A tryptophan, set among leucines, serines and charged side chains, is the most distinctive residue of the largely helical site considered here. The target is a phasin domain-containing protein from Acinetobacter, possibly a single domain of it, and the binder is a nanobody. All structures and binding outcomes described are computed predictions, and none has been measured.

Target sequence: MSNIKFTQNAIVGLAGFVLNNYGHIKETINEGIELTKKSVSNVRLTTSAIYSLLTATAEAMQSIENEGVLKGLEKKKAVLDYISKEYVETKAEIKAIWSNWLTTVSWFIDQLIAMLNSGRSVLRMYAG

Starting nanobody: EVQLVESGGGLVQAGGSLRLSCVASGITDDLDAMAWYRQPPGNERDWVATIFKDSIYYADSVKGRFTVSRDNAKNTLYLQMNSLEPEDTATYYCWDPYYSIWGQGTLVTVSS

Backbone model:
């Protein structure tokens, strides 16, 4: 029940962030997938599983942002801690690849924080 | 400025042991998450071990031989390497997932 509601809530929680940054987020997720595949020869994940983890990461980032009390690296730590607790420790398929993906997830969170802090840059970057 | 500095590498005979250190400077919080990677000569960087909160993860190739520990009072992560094999020859790096930074590496050479 809570995992299903979390997925829907995360989609809703991403709505404003995604609408303003959709193309960049999609490309960032795709780049993260490709970096993971290139970085670890023994990764055995489908594209769907990779997408779900990065989407869950964006959902967690949005939830932390909505609380409004954390800054910069505090947000990143909170998101990583959440993903570890709720996904890595509870889903065997994610736990098996967590070490392979931690670098990509860490990088992905940096991109999300940059997008949230700028608010303006994604559309200008694609237009220019 | 946050920096990671590895040390403790060197030349060791197969079957021997080394303890690597990764000292984190410029970090004011507990050292909750860090990873060890290694890059064998002429190869890609491979994951070795990760400490993340109370969980420690090891690559299959090092399980039972390598142990990660930390000393938060010294902002230092350790990699105890036992029963070393020539295949463990590599430059070893620590990496911080919160700051997205790497150390400069320390070379470990295991001779037969």

Residues are numbered sequentially along each chain, not by an antibody scheme. In the starting model, the binder's CDR2 loop lays Phe52 against target Leu80, Ser84 and Leu102, pairs Lys53 with target Asp81, and rests Tyr57 on that tryptophan, Trp98. CDR3 reaches from target Leu73 to Asp110. Each mutant is made from the best design so far and compared with it.

## Mutant 1: position 52

With p.Phe52Leu, predicted affinity decreases sharply. Leucine is hydrophobic but smaller than the phenyl ring, and may fit target Leu80, Ser84 and Leu102 less well. The mutant yields no reliable model of the complex in which to check this, and the starting design is kept.

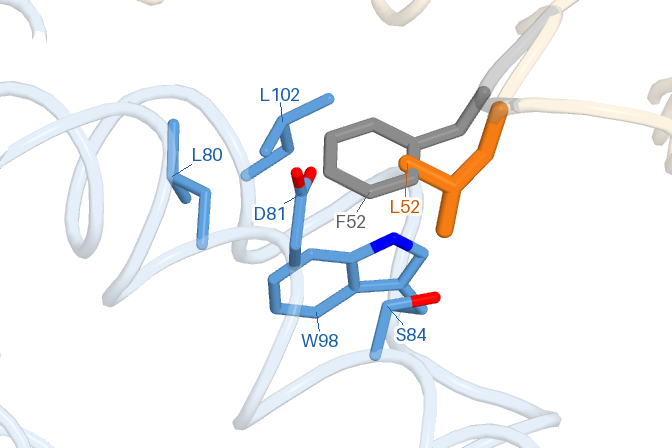
The p.Phe52Leu substitution, with the old side chain in gray, the new one in orange, and target Leu80, Asp81, Ser84, Trp98 and Leu102 in blue. In every panel, a dashed line is a polar contact in that particular model; a bond that most other predictions lack is treated as absent in the text.

## Mutant 2: positions 53 and 99

The p.Lys53Asp/p.Tyr99Arg mutant is predicted to bind more weakly and is dropped. Binder Lys53 forms a salt bridge with target Asp81, despite lying near the positive Lys77, while Tyr99 in CDR3 touches target Leu73. An aspartate could repel Asp81, but the mutant's placement is uncertain and the two effects cannot be separated.

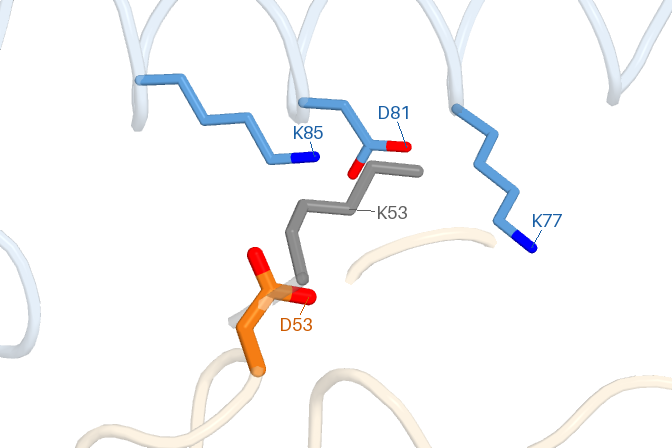
The p.Lys53Asp substitution beside target Lys77, Asp81 and Lys85.

## Mutant 3: positions 57 and 99

The pair p.Tyr57Gly/p.Tyr99Arg is expected to enhance affinity, and both substitutions are carried forward. Binder Tyr57 gives up a hydrogen bond to target Glu89 and packing against Lys95 and Trp98, and the glycine backbone bonds to target Ser99 instead. Binder Thr50 now meets Ser99 and bonds to its backbone, while framework Trp47 reaches target Asn100. Arg99, like the tyrosine before it, lies against target Leu73. Removing the ring at position 57 may let CDR2 settle closer to the helix, although neither substitution is tested alone.

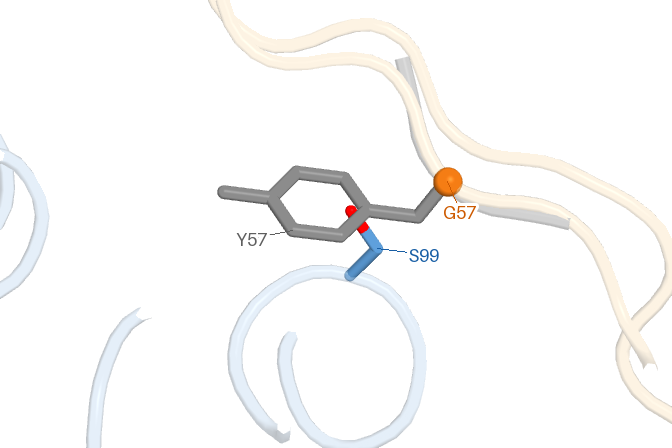
The p.Tyr57Gly substitution next to target Ser99.

## Mutant 4: positions 56, 98 and 100

Combining p.Ile56Leu/p.Tyr98Trp/p.Ser100Val is predicted to be severely damaging, so none is kept. Binder Ile56 only grazes target Ser99, but Tyr98 lies along target Lys77, Leu80 and Asp81 and hydrogen-bonds to the last, and Ser100 bonds to target Lys76, Ser106 and Asp110. Both hydroxyl groups disappear, a plausible cost on this polar surface, though no dependable structure shows which change matters.

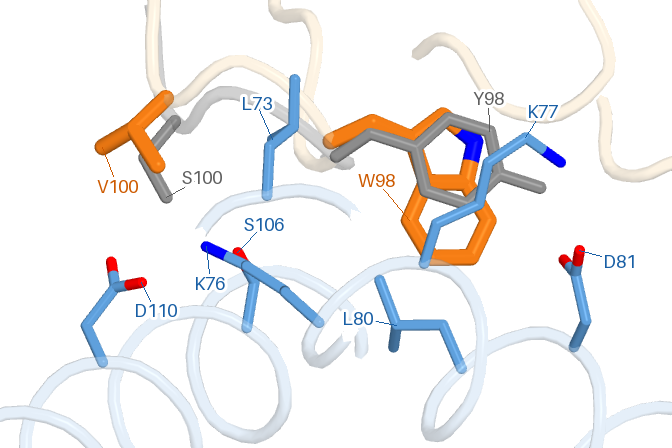
The p.Tyr98Trp/p.Ser100Val substitutions among target Lys76, Lys77, Asp81, Ser106 and Asp110.

## Mutant 5: positions 52, 57 and 98

The p.Phe52Tyr/p.Gly57Ser/p.Tyr98Leu mutant is predicted to bind much more weakly and is set aside. Binder Tyr52 hydrogen-bonds to target Asp81 and still touches Leu102, but loses Leu80, Ser84 and Trp98. Ser57 touches target Ser99 without the glycine's backbone bond, and binder Thr50 loses its hold there. Leu98 shifts toward target Leu73 and Lys76, giving up the bond to Asp81. The new contacts apparently fail to repay these scattered losses.

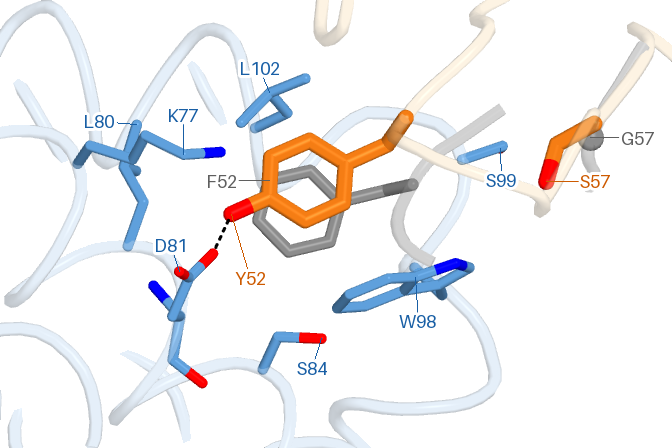
The p.Phe52Tyr/p.Gly57Ser substitutions with target Leu80, Asp81, Ser84, Trp98, Ser99 and Leu102.

## Mutant 6: positions 30, 52 and 100

For p.Asp30Gly/p.Phe52Trp/p.Ser100Phe, predicted affinity decreases greatly, and mutant 3 remains the best design so far. Binder position 30, in CDR1, has no stable contact before or after, and Trp52 keeps the phenylalanine's neighbours while adding a hydrogen bond to target Ser84. Phe100 exchanges the serine's bonds to target Lys76, Ser106 and Asp110 for packing against Thr103, Ser106 and Trp107. That polar network is the most visible loss, but it is not isolated as the cause.

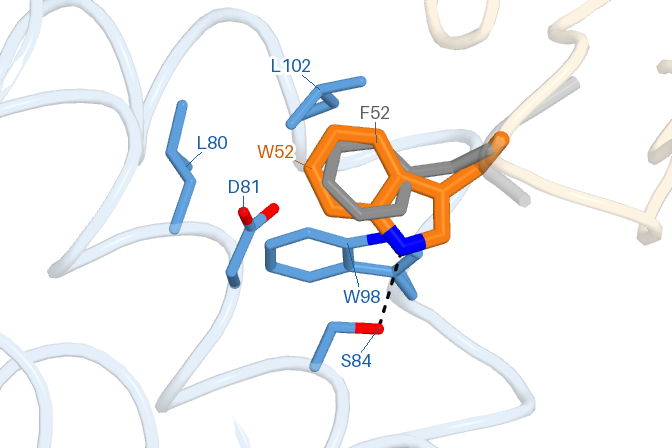
The p.Phe52Trp substitution facing target Leu80, Ser84, Trp98 and Leu102.

## Mutant 7: position 52

On its own, p.Phe52Met is expected to reduce affinity severely, and it is not retained. Binder Phe52 sits among target Leu80, Ser84, Trp98 and Leu102, whereas the mutant cannot be placed with confidence. In this version of the interface, a flexible chain may brace the loop less well than a rigid ring.

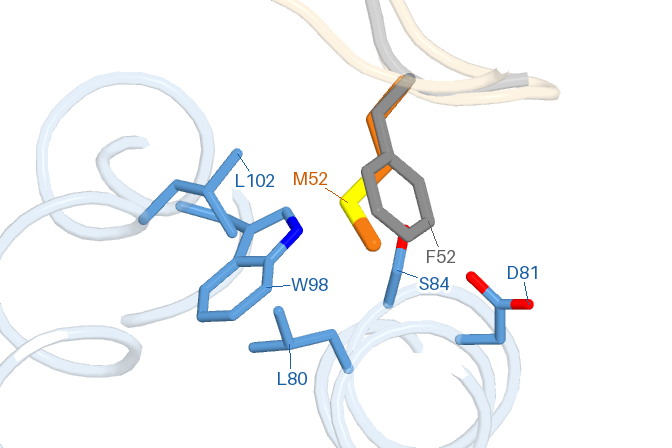
The p.Phe52Met substitution near target Leu80, Ser84, Trp98 and Leu102.

## Mutant 8: positions 52 and 56

The p.Phe52Tyr/p.Ile56Asn mutant is predicted to bind more weakly and is discarded. Binder Asn56, like the isoleucine, only brushes target Ser99. Tyr52 stays against target Ser84 and Leu102, but trades packing with Leu80 and Trp98 for hydrogen bonds to Asp81 and the Leu80 backbone. Satisfying the hydroxyl may draw the ring off its hydrophobic seat, though Asn56 could also affect the loop.

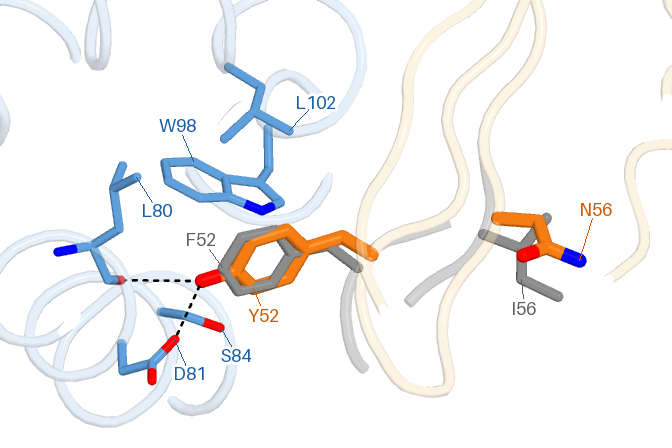
The p.Phe52Tyr/p.Ile56Asn substitutions with target Leu80, Asp81, Ser84, Trp98 and Leu102.

## Mutant 9: positions 30 and 52

Together, p.Asp30Glu/p.Phe52Leu are predicted to be highly damaging, and neither is adopted. No trustworthy complex emerges. Since binder Asp30 has no lasting contact with the target and leucine alone fares similarly in mutant 1, disturbed packing at position 52 is the likelier explanation.

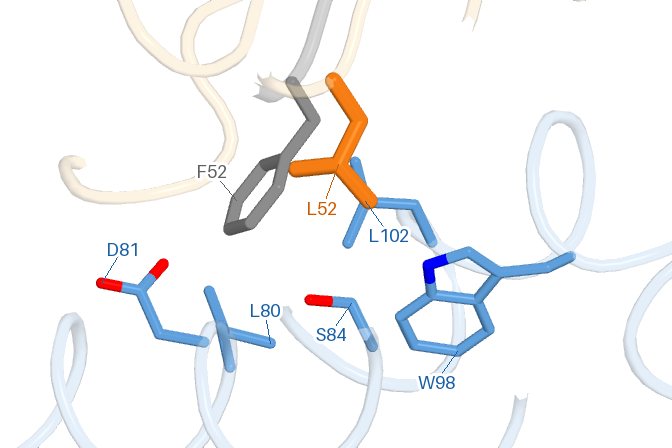
The p.Phe52Leu substitution amid target Leu80, Ser84, Trp98 and Leu102.

## Mutant 10: position 53

After p.Lys53Ser, predicted affinity decreases steeply, so the lysine stays. Serine removes the binder's positive charge near target Lys77, but it cannot form the salt bridge to Asp81. Although the mutant's binding geometry is unresolved, the result suggests that the attraction here outweighs the repulsion.

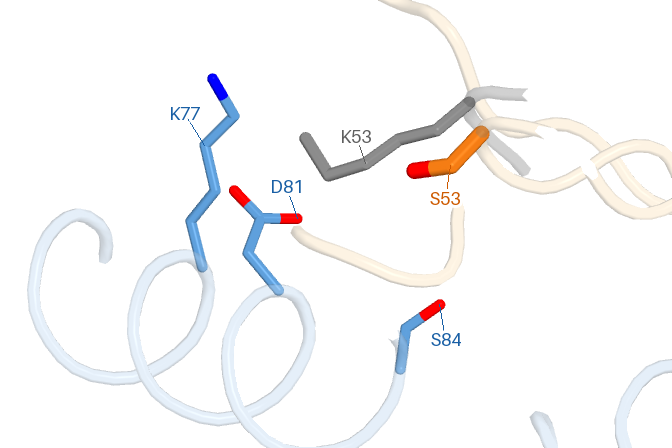
The p.Lys53Ser substitution beside target Lys77, Asp81 and Ser84.

## Mutant 11: positions 52 and 56

The p.Phe52Ala/p.Ile56Val pair is expected to reduce affinity greatly and is rejected. Both binder side chains shrink, but Ile56 has little contact to lose, whereas a methyl group at position 52 could hardly span target Leu80, Ser84, Trp98 and Leu102. Without a credible model of the complex, this remains an inference.

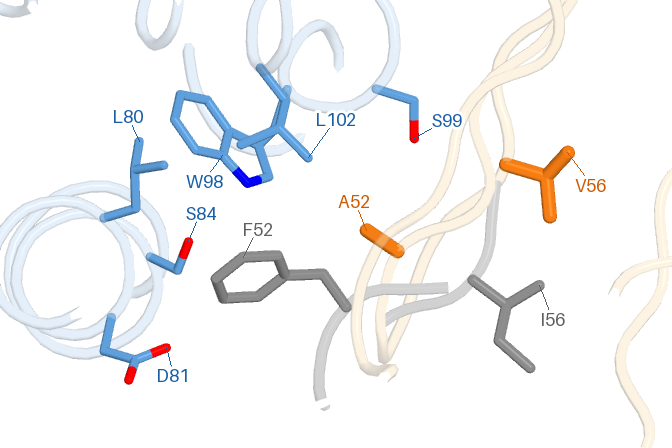
The p.Phe52Ala/p.Ile56Val substitutions near target Leu80, Trp98, Ser99 and Leu102.

## Mutant 12: position 52

A binder carrying p.Phe52Arg is predicted to bind far more weakly, leaving mutant 3 in place. Its orientation on the target is uncertain. Arginine would put a charged group where the phenyl ring meets the target's leucines and tryptophan, and burying that charge is probably costly even with Asp81 nearby.

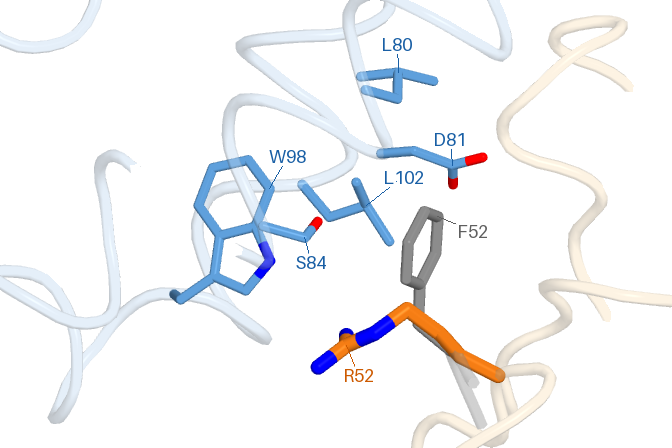
The p.Phe52Arg substitution with target Leu80, Asp81, Trp98 and Leu102.

## Mutant 13: position 50

The CDR2 substitution p.Thr50Asn is predicted to be tolerated, with affinity about unchanged. Asparagine preserves the threonine's contacts with target Ser99, adds a hydrogen bond to its side chain and touches Leu102. Binder Trp95 meanwhile loses contact with that leucine, so gains and losses may cancel. Thr50 is retained.

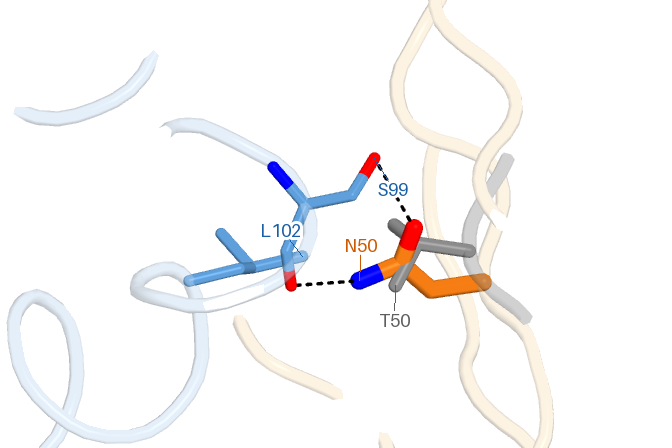
The p.Thr50Asn substitution next to target Ser99 and Leu102.

## Mutant 14: position 95

The CDR3 substitution p.Trp95Ser is predicted to be advantageous and gives the new best design so far. The tryptophan rests against target Leu102, Thr103 and Ser106, whereas the serine makes no persistent contact. Elsewhere, binder Asp29 gains a salt bridge to target Lys77, framework Trp102 meets target Thr103, and binder Lys53 no longer lies close to Lys77. Phe52 also leaves target Leu80. The local loss does not explain the outcome, but removing a bulky side chain may let the whole binder seat itself differently.

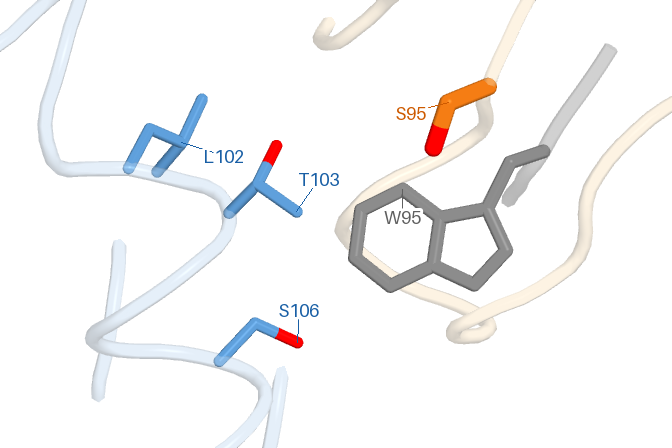
The p.Trp95Ser substitution facing target Leu102, Thr103 and Ser106.

## Mutant 15: position 52

Introduced alongside Ser95, p.Phe52Met leaves predicted affinity essentially unchanged and is not carried forward. Binder Phe52 now touches only target Ser84 and Leu102, while methionine reaches Trp98, Ser99 and Leu102. Binder Lys53 loses its salt bridge to target Asp81, and Asp32 gains one to target Lys77, though it also approaches the negative Asp81. The same substitution is heavily penalized in mutant 7, which differs only in having Trp95, so the reseated interface appears to depend less on the ring.

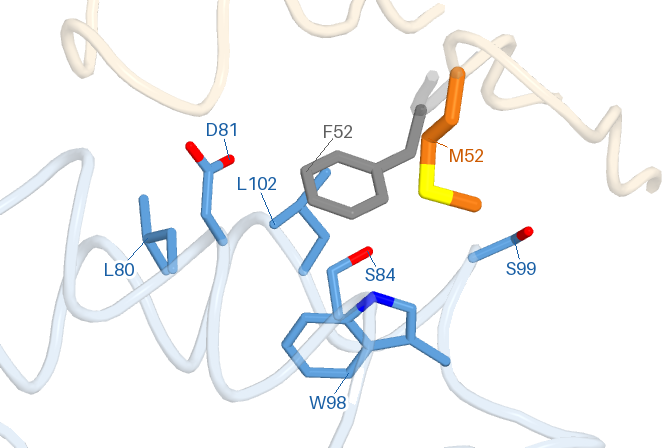
The p.Phe52Met substitution among target Ser84, Trp98, Ser99 and Leu102.

## Mutant 16: positions 52, 53 and 97

With p.Phe52Met/p.Lys53Arg/p.Pro97Ala, predicted affinity increases, and all three substitutions are kept. Binder Met52 holds target Ser84 and Leu102 and extends to Leu80 and Asp81. Arg53 maintains the salt bridge to Asp81, although it comes near target Lys85. Ala97, like the proline, touches target Leu102 and bonds to Ser106 through its backbone. Arginine's reach may preserve the charge pair that is lost with methionine alone, but the gain can be assigned only to the combination.

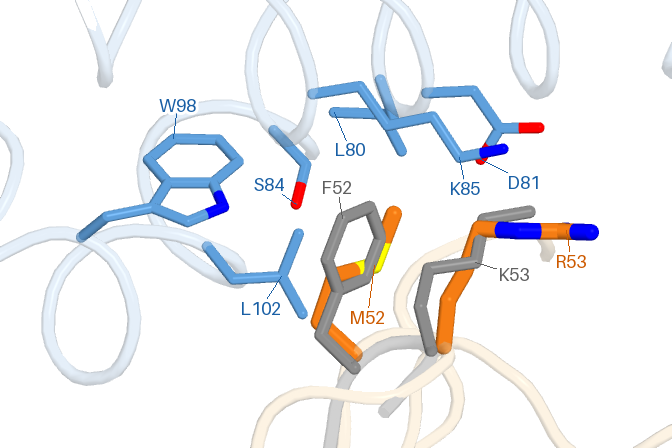
The p.Phe52Met/p.Lys53Arg substitutions with target Leu80, Asp81, Ser84, Lys85 and Leu102.

## Mutant 17: positions 97 and 98

The p.Ala97Lys/p.Tyr98His mutant is predicted to bind much more weakly and is not kept. It has no well-defined position on the target. Lysine would bring a long, charged chain against target Leu102, and the shorter histidine may miss the tyrosine's packing with target Lys77 and Leu80 and its bond to Asp81. Either or both could be responsible.

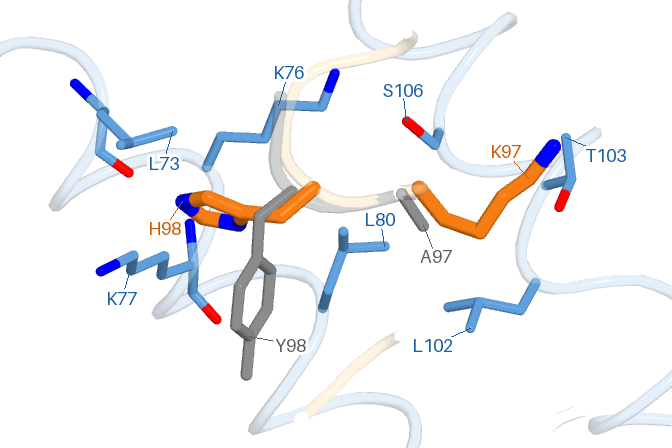
The p.Ala97Lys/p.Tyr98His substitutions near target Lys76, Lys77, Leu80, Leu102 and Ser106.

## The resulting design

Mutant 16 is the best design overall and is predicted to bind far more tightly than the starting nanobody. It carries p.Phe52Met/p.Lys53Arg/p.Tyr57Gly/p.Trp95Ser/p.Pro97Ala/p.Tyr99Arg, and its interface is modelled with confidence.

Final sequence: EVQLVESGGGLVQAGGSLRLSCVASGITDDLDAMAWYRQPPGNERDWVATIMRDSIGYADSVKGRFTVSRDNAKNTLYLQMNSLEPEDTATYYCSDAYRSIWGQGTLVTVSS

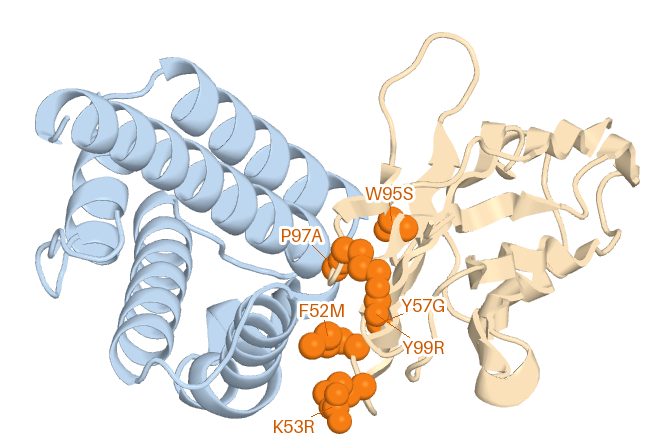
The whole final complex, with the target in pale blue, the binder in pale orange, and side chains that differ from the start as orange spheres.

The predictions favor a binder that covers target Leu80 and Leu102 while satisfying the polar residues around them. In CDR2, this means a sizeable nonpolar side chain at position 52, either phenylalanine or, once Ser95 is present, methionine. Next to it, position 53 is best a long, positive residue facing target Asp81, and threonine or asparagine at position 50 can bond to the target Ser99 backbone.

In CDR3, the favored designs place a compact residue at position 97 against target Leu102, Tyr98 against target Lys77, Leu80 and Asp81, and Ser100 between target Lys76, Ser106 and Asp110. They also have small residues at positions 57 and 95, though only the benefit of Ser95 is isolated. Untested framework residues extend the modelled interface, with Tyr37 and Trp102 at target Thr103, and Asp46, Trp47 and Asp60 along the target segment from Leu35 to Ser41.

The predictions disfavor leucine or arginine at position 52 and serine at 53, at least while Trp95 is present. On weaker evidence from combined substitutions, they also argue against alanine, tyrosine or tryptophan at 52, aspartate at 53, lysine at 97, and replacing Tyr98 or Ser100.